# Fitting a nanobody to a Xaa-Pro dipeptidyl-peptidase-like domain

How does a binder cover hydrophobic side chains that lie among charged groups and exposed backbone? Burying the former is favorable, but polar groups stripped of water need new partners. This is the problem at a loop-rich site on our target, a Xaa-Pro dipeptidyl-peptidase-like domain-containing protein from Pseudomonadota.

Target sequence: MTTTPPPAPAFPDVLGTVLLHGPAGALEVAVDYPEPADARRGVAIVCHPNPPDGGTMHNKVVTMTARALNELGLVTVRFNFRGVGQSEGEFDNGRGEVLDLMAVADWVRKARPDDALWLAGFSFGSWVALMGARQLPVQQMISIAPPVGLRDFAGVLPPTCPWLVVQGEADEIVSAQQVFDWMARQQPAPTVVRMPETGHFFHRRLLDLRGAIKNGVRKNLPPPLAS

Starting nanobody: EVQLVESGGGLVQPGGSLTLSCAASGFTFSYTFMAWYRQAPGKKRELVAGIYDEEPGNYMDSVKGRFTISRDNAKNSVYLQMNSLRAEDTAVYYCARLRDGDGEDGYYNHWGQGTLVTVSS

Folding the sequences together gives this model.
Amino acid sequence: MTTTPPPAPAFPDVLGTVLLHGPAGALEVAVDYPEPADARRGVAIVCHPNPPDGGTMHNKVVTMTARALNELGLVTVRFNFRGVGQSEGEFDNGRGEVLDLMAVADWVRKARPDDALWLAGFSFGSWVALMGARQLPVQQMISIAPPVGLRDFAGVLPPTCPWLVVQGEADEIVSAQQVFDWMARQQPAPTVVRMPETGHFFHRRLLDLRGAIKNGVRKNLPPPLAS
Amino acid sequence: EVQLVESGGGLVQPGGSLTLSCAASGFTFSYTFMAWYRQAPGKKRELVAGIYDEEPGNYMDSVKGRFTISRDNAKNSVYLQMNSLRAEDTAVYYCARLRDGDGEDGYYNHWGQGTLVTVSS
Repeated sequence: MTTTPPPAPAFPDVLGTVLLHGPAGALEVAVDYPEPADARRGVAIVCHPNPPDGGTMHNKVVTMTARALNELGLVTVRFNFRGVGQSEGEFDNGRGEVLDLMAVADWVRKARPDDALWLAGFSFGSWVALMGARQLPVQQMISIAPPVGLRDFAGVLPPTCPWLVVQGEADEIVSAQQVFDWMARQQPAPTVVRMPETGHFFHRRLLDLRGAIKNGVRKNLPPPLAS
Repeated sequence: EVQLVESGGGLVQPGGSLTLSCAASGFTFSYTFMAWYRQAPGKKRELVAGIYDEEPGNYMDSVKGRFTISRDNAKNSVYLQMNSLRAEDTAVYYCARLRDGDGEDGYYNHWGQGTLVTVSS
């Protein structure tokens, strides 16, 4: 028996799901592609919400975020954190989940070394993405409903790349005012989109979320693939 | 089956105190978001306080400094300590588990039956 991990799976050429060898065992990873004519030199990894509360890569905010980024021409990568779906291991309240993100990002960067790397996350996933970003060459951060006030943000360092925050004003889980106040104190401060009459899960506002993401990042799109 | 059972409600005079309790069963309790909501007559149900695992959570503005949410993971319980009660705090109080899931909107709450708090002189 070898003591080395198995070789990394090939990055799918089309829409596909693979099992990646991660730090706590297998990681279930899904890759989605933009229309070829719209493709750009960019890939985004989208992190899902809290696993103990039922979060998976199939969460509707996560899938809408991936859709928005595919429509902008980026390849998107979603994955299940340890212990979710077909991913192995056990929930580690963020510490291990940051390591899962790092493993996925390493695999993506090896497969697509010329692409701009974007990170996005919803709720818990936004915290994981922020914690991982300082170790990665991230060129755009997207934080959706970041759990300020529920998780420790004192140790979060603001990204040095463009940073979009999307926050519902009627969020029943995360205090919108605490998010707005904390974000305003960051240097550099993010661009914060306040979505009126919008709860934590963007119920009946998912199309507005898509629009907020697309409009909020359009000035930083990576170059077209065919340029 | 997920069950949430609230207790501790009752009649209290303005300025008084009550402790609400919520006993949870049917799910792994640690690292979940738990919350107290309230619904006054004729009003929408509103978040009073939330807690993620053992970290202090959000409080609605009108209860800050008066109410304290806490939990005991060993007992699968969530508590709401309510001090300096006012007539405006009169409501049915609900323990809730907010769950991201496969529902039509991708989330749902599990609710308890509620416990009535009446603040009256």

All structures and binding outcomes here are computed, and none has been tested by experiment. Numbering runs sequentially along each chain, without an antibody scheme. Every swap is in the binder, and each mutant is compared with the working design, the best so far.

## Glu104 to Tyr

The sequence containing Glu104 to Tyr is predicted to bind with about unchanged tightness. In CDR3, the glutamate has no steady partner, and tyrosine only grazes target Lys60. Binder Tyr107 gains packing against target Glu172 without evident benefit, and the swap is not kept.

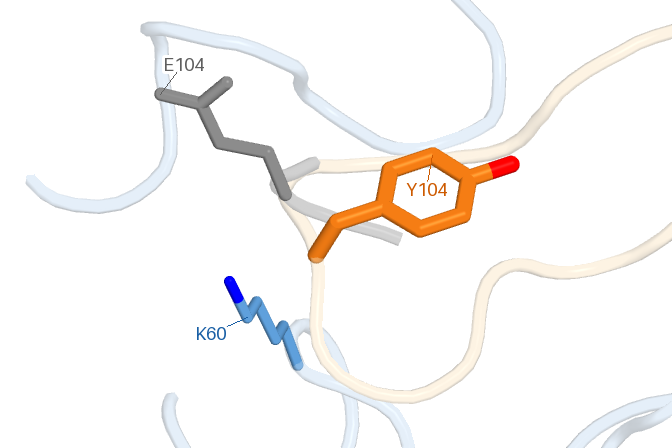
Glu104 to Tyr beside target Lys60, with the old side chain gray, the new one orange and target residues blue. In every panel, a dashed line is a polar contact in that particular model; the text counts only contacts that most of the models share.

## Tyr52 to Ile and Arg99 to Glu

The short version for Tyr52 to Ile with Arg99 to Glu: no predicted change. In CDR2, isoleucine keeps the packing against target Leu150 but cannot make tyrosine's hydrogen bonds to Asn50, Asn93 and Arg151. Position 99 stays in marginal contact. New hydrogen bonds from binder Arg97 and Tyr107 may compensate. Neither swap is kept.

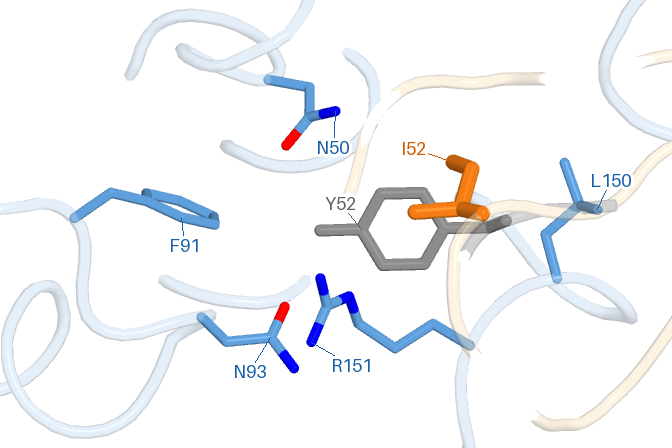
Tyr52 to Ile among target Asn50, Phe91, Asn93, Leu150 and Arg151.

## Arg97 to Thr

For Arg97 to Thr, the predicted effect on binding is unfavorable. Arginine, at the base of CDR3, only brushes target Pro52, and threonine makes no lasting contact. So small a loss hardly explains the result; arginine may support the loop's shape, and it stays.

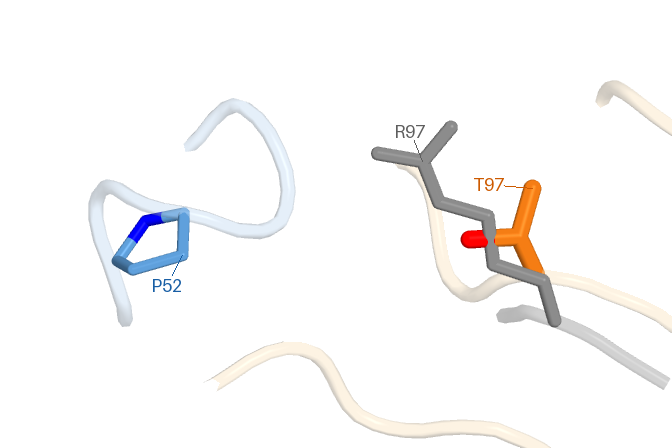
Arg97 to Thr near target Pro52.

## Arg99 to Gly and Asp105 to Asn

With Arg99 to Gly and Asp105 to Asn in place, the nanobody is expected to bind worse. Gly99, like arginine, only skims the target, while Asn105 loses a faint contact with target His203. Binder Tyr52 also lets go of target Asn50. Glycine may loosen CDR3, but neither swap can be blamed alone, and both are dropped.

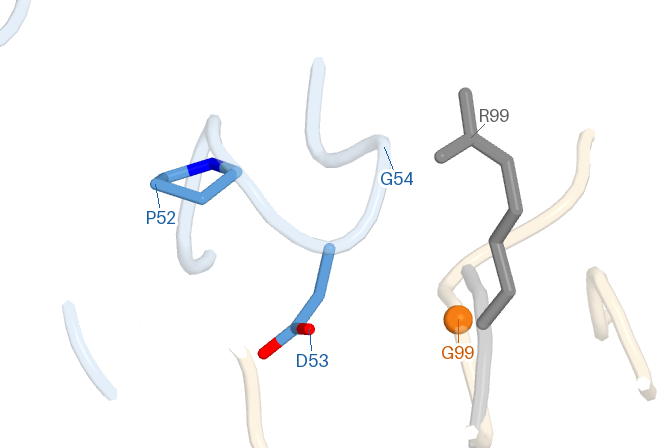
Arg99 to Gly beside target Pro52, Asp53 and Gly54.

## Gly57 to Ala and Arg97 to Gly

Prediction places Gly57 to Ala with Arg97 to Gly below the working design. Position 57 trades a light contact with target Leu150 for one with Gly149, and position 97 loses touch with target Pro52. New contacts from binder Tyr37 and Pro56 do not rescue the pair. This fits a supporting role for Arg97, though alanine may contribute.

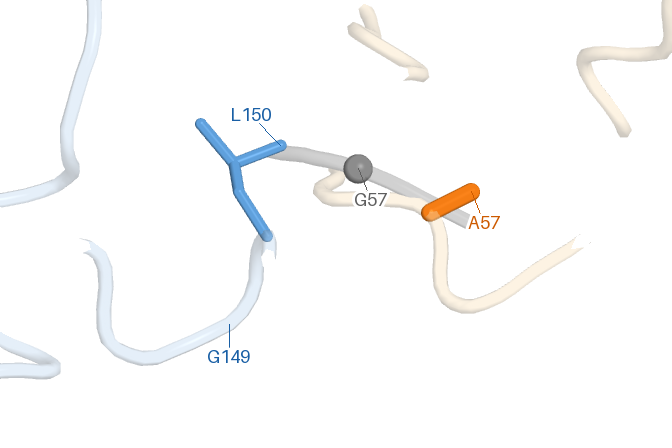
Gly57 to Ala near target Gly149 and Leu150.

## Phe33 to Ile

The sequence containing Phe33 to Ile is predicted to bind more loosely. This CDR1 ring rests against target Leu150 and Ile173. Isoleucine keeps the backbone hydrogen bond to target Asp53 and packs against Asp53 and Ile173, but misses Leu150. The ring probably spans the hydrophobic pair better, and the starting sequence remains the working design.

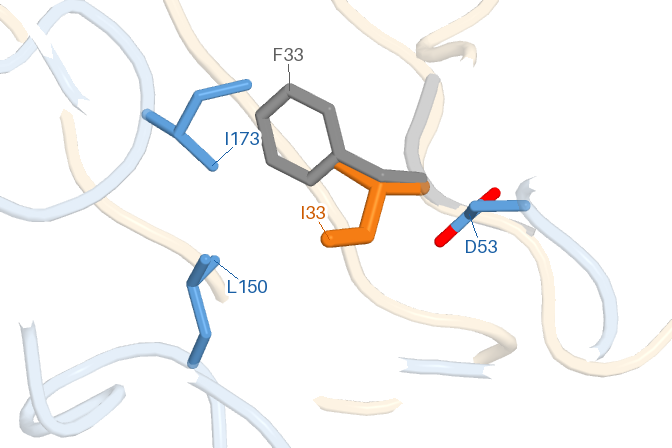
Phe33 to Ile with target Asp53, Leu150 and Ile173.

## Ser30 to Val and Glu104 to Pro

The short version for Ser30 to Val with Glu104 to Pro: better predicted binding. Val30 grazes target Pro52 just as serine does. Position 104, previously unengaged, now makes a backbone hydrogen bond to target His203, and binder Glu55 settles against target Leu150. Proline restricts backbone rotation and may hold CDR3 in a useful shape, though its effect cannot be separated from valine's. Both swaps enter the working design.

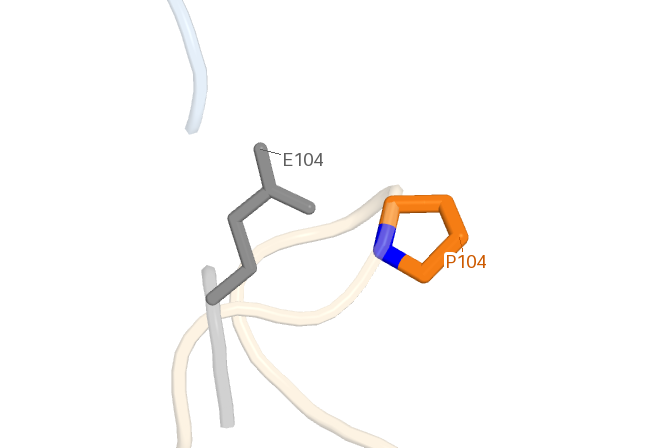
Glu104 to Pro, with the old binder laid onto the new pose and no target residue near enough to draw.

## Asp105 to His

For Asp105 to His, the computed call is strongly unfavorable. Aspartate lightly touches target Phe201 and His203, whereas histidine packs against His203. However, binder Asp102 loses its salt bridge to target Lys60, and binder Leu47 and Asp100 lose packing. A local gain seems to disturb the wider interface, so Asp105 stays.

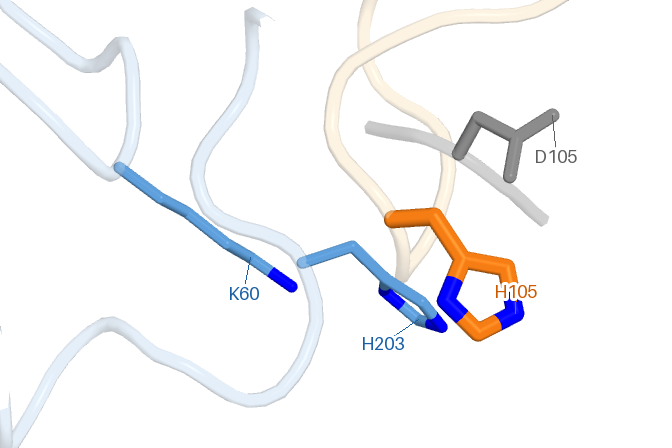
Asp105 to His near target Lys60 and His203, with the old binder laid onto the new pose.

## Arg99 to Tyr and Asp105 to Thr

With Arg99 to Tyr and Asp105 to Thr, the nanobody is expected to bind far worse. In the working design, Arg99 now hydrogen-bonds to the backbone of target Pro52. Tyrosine instead lies against target Asp53, and Thr105 has no stable contact. The pose shifts, creating new polar contacts but breaking those of binder Thr32 with target Pro52 and binder Phe33 with target Asp53. Both swaps are dropped.

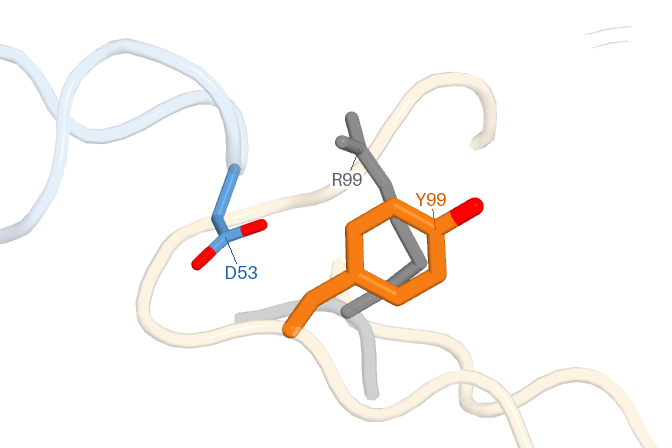
Arg99 to Tyr beside target Asp53, with the old binder laid onto the new pose.

## Asn58 to His

Prediction places Asn58 to His far below the working design. Both residues pack against target Ser175, but only asparagine hydrogen-bonds to the backbone of target Ile173. Hydrogen bonds depend on distance and angle, which the bulkier ring probably cannot match here. Asn58 stays.

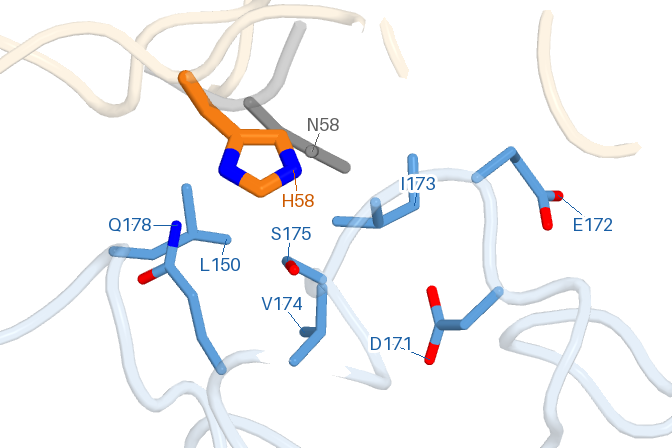
Asn58 to His among target residues including Asp171, Ile173 and Ser175.

## Glu55 to Arg

The sequence containing Glu55 to Arg is predicted to bind more tightly. Glutamate in this CDR2 position packs only against target Leu150, while arginine extends along Leu150, Arg151 and Asp152. Its length probably helps, and its positive charge may suit Asp152, although no salt bridge appears. Arg55 joins the working design.

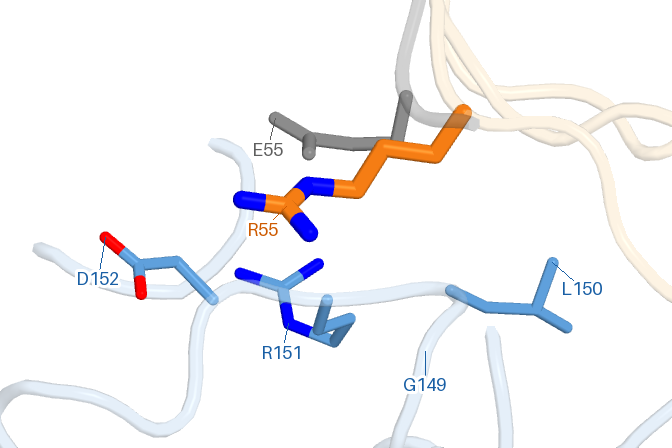
Glu55 to Arg alongside target Gly149, Leu150, Arg151 and Asp152.

## Arg99 to Ser

The short version for Arg99 to Ser: much worse predicted binding. Serine loses the hydrogen bond to target Pro52 and merely brushes Asp53. Binder Asp102 and Pro104 also lose their bonds to target Lys60 and His203, despite gains elsewhere. Since glutamate is tolerated in an earlier double mutant, a long, flexible side chain may matter more than positive charge. Arg99 stays.

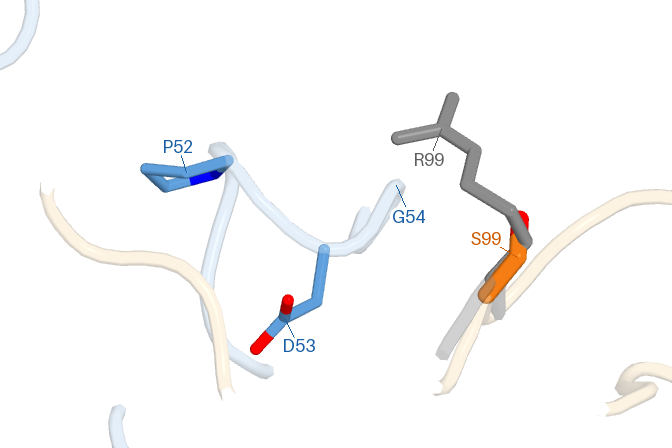
Arg99 to Ser beside target Pro52, Asp53 and Gly54.

## Arg97 to Ser

For Arg97 to Ser, the predicted effect is strongly unfavorable. Only a glancing contact with target Pro52 disappears, so the contacts do not explain the drop. Together with the threonine and glycine mutants, this suggests a structural role for Arg97, which is retained.

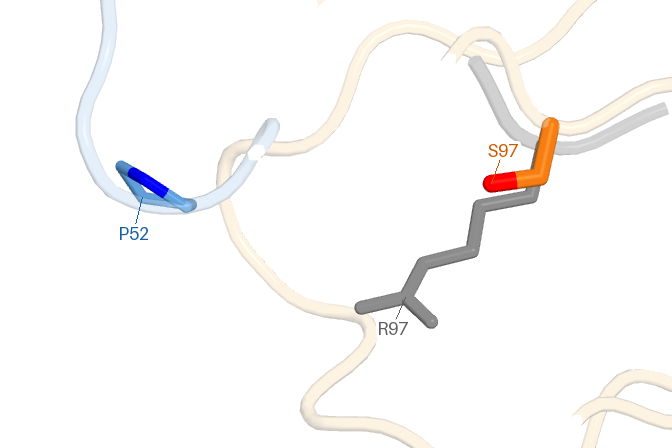
Arg97 to Ser near target Pro52.

## Gly106 to Asn

With Gly106 to Asn in place, the nanobody is expected to bind far worse. Glycine skims target Phe201 and His203, while asparagine holds no contact. Binder Arg99 and Pro104 lose their hydrogen bonds to the target. Glycine permits backbone angles that other residues resist, which this loop may need, and it stays.

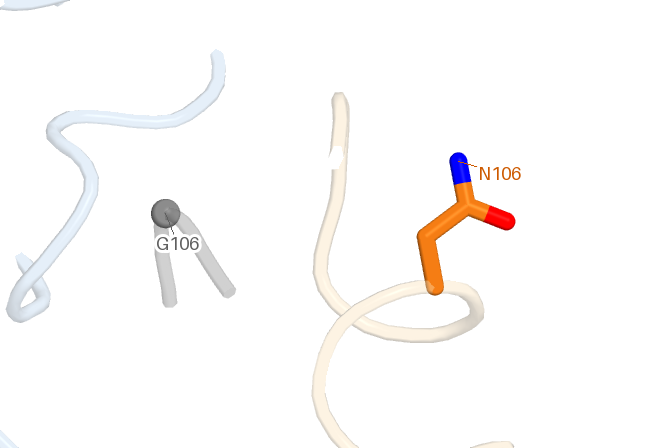
Gly106 to Asn, with the old binder laid onto the new pose and no target residue near enough to draw.

## Tyr107 to Gly

Prediction places Tyr107 to Gly far below the working design. Tyrosine packs against target Phe201 and hydrogen-bonds to Glu172, whereas glycine scarcely reaches Phe201. Binder Arg99 also loses its bond to target Pro52. A ring with a polar tip seems well suited to this mixed patch, and Tyr107 stays.

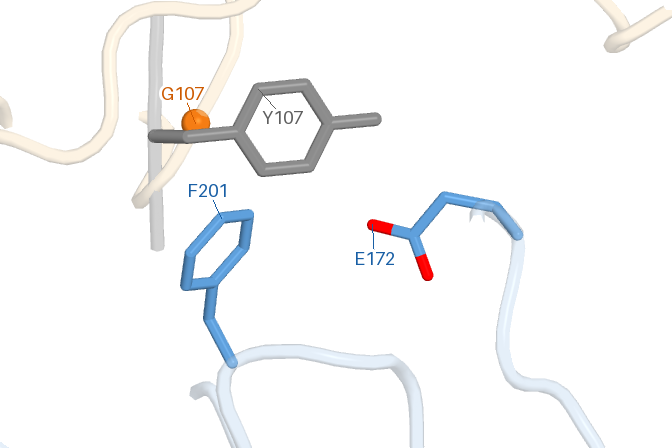
Tyr107 to Gly with target Glu172 and Phe201.

## Phe33 to Tyr and Tyr52 to Asp

The sequence containing Phe33 to Tyr and Tyr52 to Asp is predicted to bind more loosely. Asp52 forms a salt bridge with target Arg151 and a backbone hydrogen bond with Leu150, but lacks tyrosine's bond to Asn93. Tyr33 packs against target Asn50, Leu150 and Arg151, giving up Asp53 and Ile173. The pose is different, so no single contact accounts for the result. Neither swap is kept.

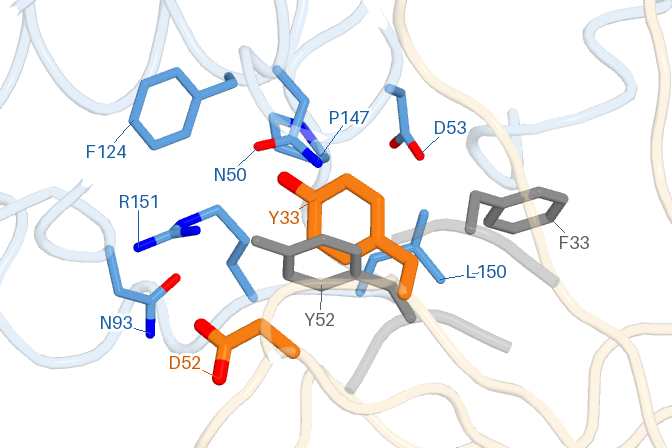
Phe33 to Tyr and Tyr52 to Asp among target residues including Asn50, Asp53, Asn93, Leu150 and Arg151.

## What this target wants from a binder

The best design carries Ser30 to Val, Glu55 to Arg and Glu104 to Pro. It is predicted to bind far better than the start, with a confidently modelled interface.

Final sequence: EVQLVESGGGLVQPGGSLTLSCAASGFTFVYTFMAWYRQAPGKKRELVAGIYDERPGNYMDSVKGRFTISRDNAKNSVYLQMNSLRAEDTAVYYCARLRDGDGPDGYYNHWGQGTLVTVSS

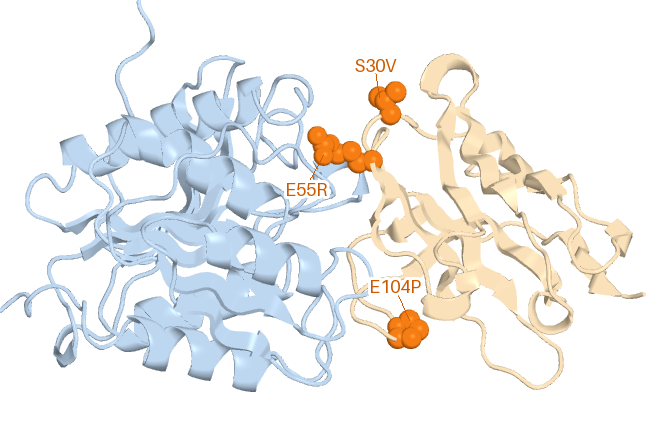
The whole final complex, with the target pale blue, the binder pale orange and side chains that differ from the start as orange spheres.

The predictions favor aromatic and aliphatic cover for the hydrophobic patches. Binder Tyr31 covers target Pro52 and Phe91, binder Phe33 spans target Leu150 and Ile173, and binder Leu98 and Tyr107 meet target Phe201. Of these, only positions 33 and 107 are tested by swaps.

Around those patches, they favor polar groups with suitable reach: a long arginine at binder position 55 and a compact amide at 58, which in the final model bonds to the backbone of target Asp171. Binder Asp100 and Asp102, both untested, engage target Asn59 and Lys60, respectively. In CDR3, the favored set is Arg97, Arg99, Asp105 and Gly106, plus Pro104, introduced together with Val30 in CDR1.

The predictions disfavor small residues at binder positions 97, 99 and 107, isoleucine at 33, histidine at 58 or 105, and asparagine at 106. They also warn against treating a residue as free to change simply because it makes little contact with the target.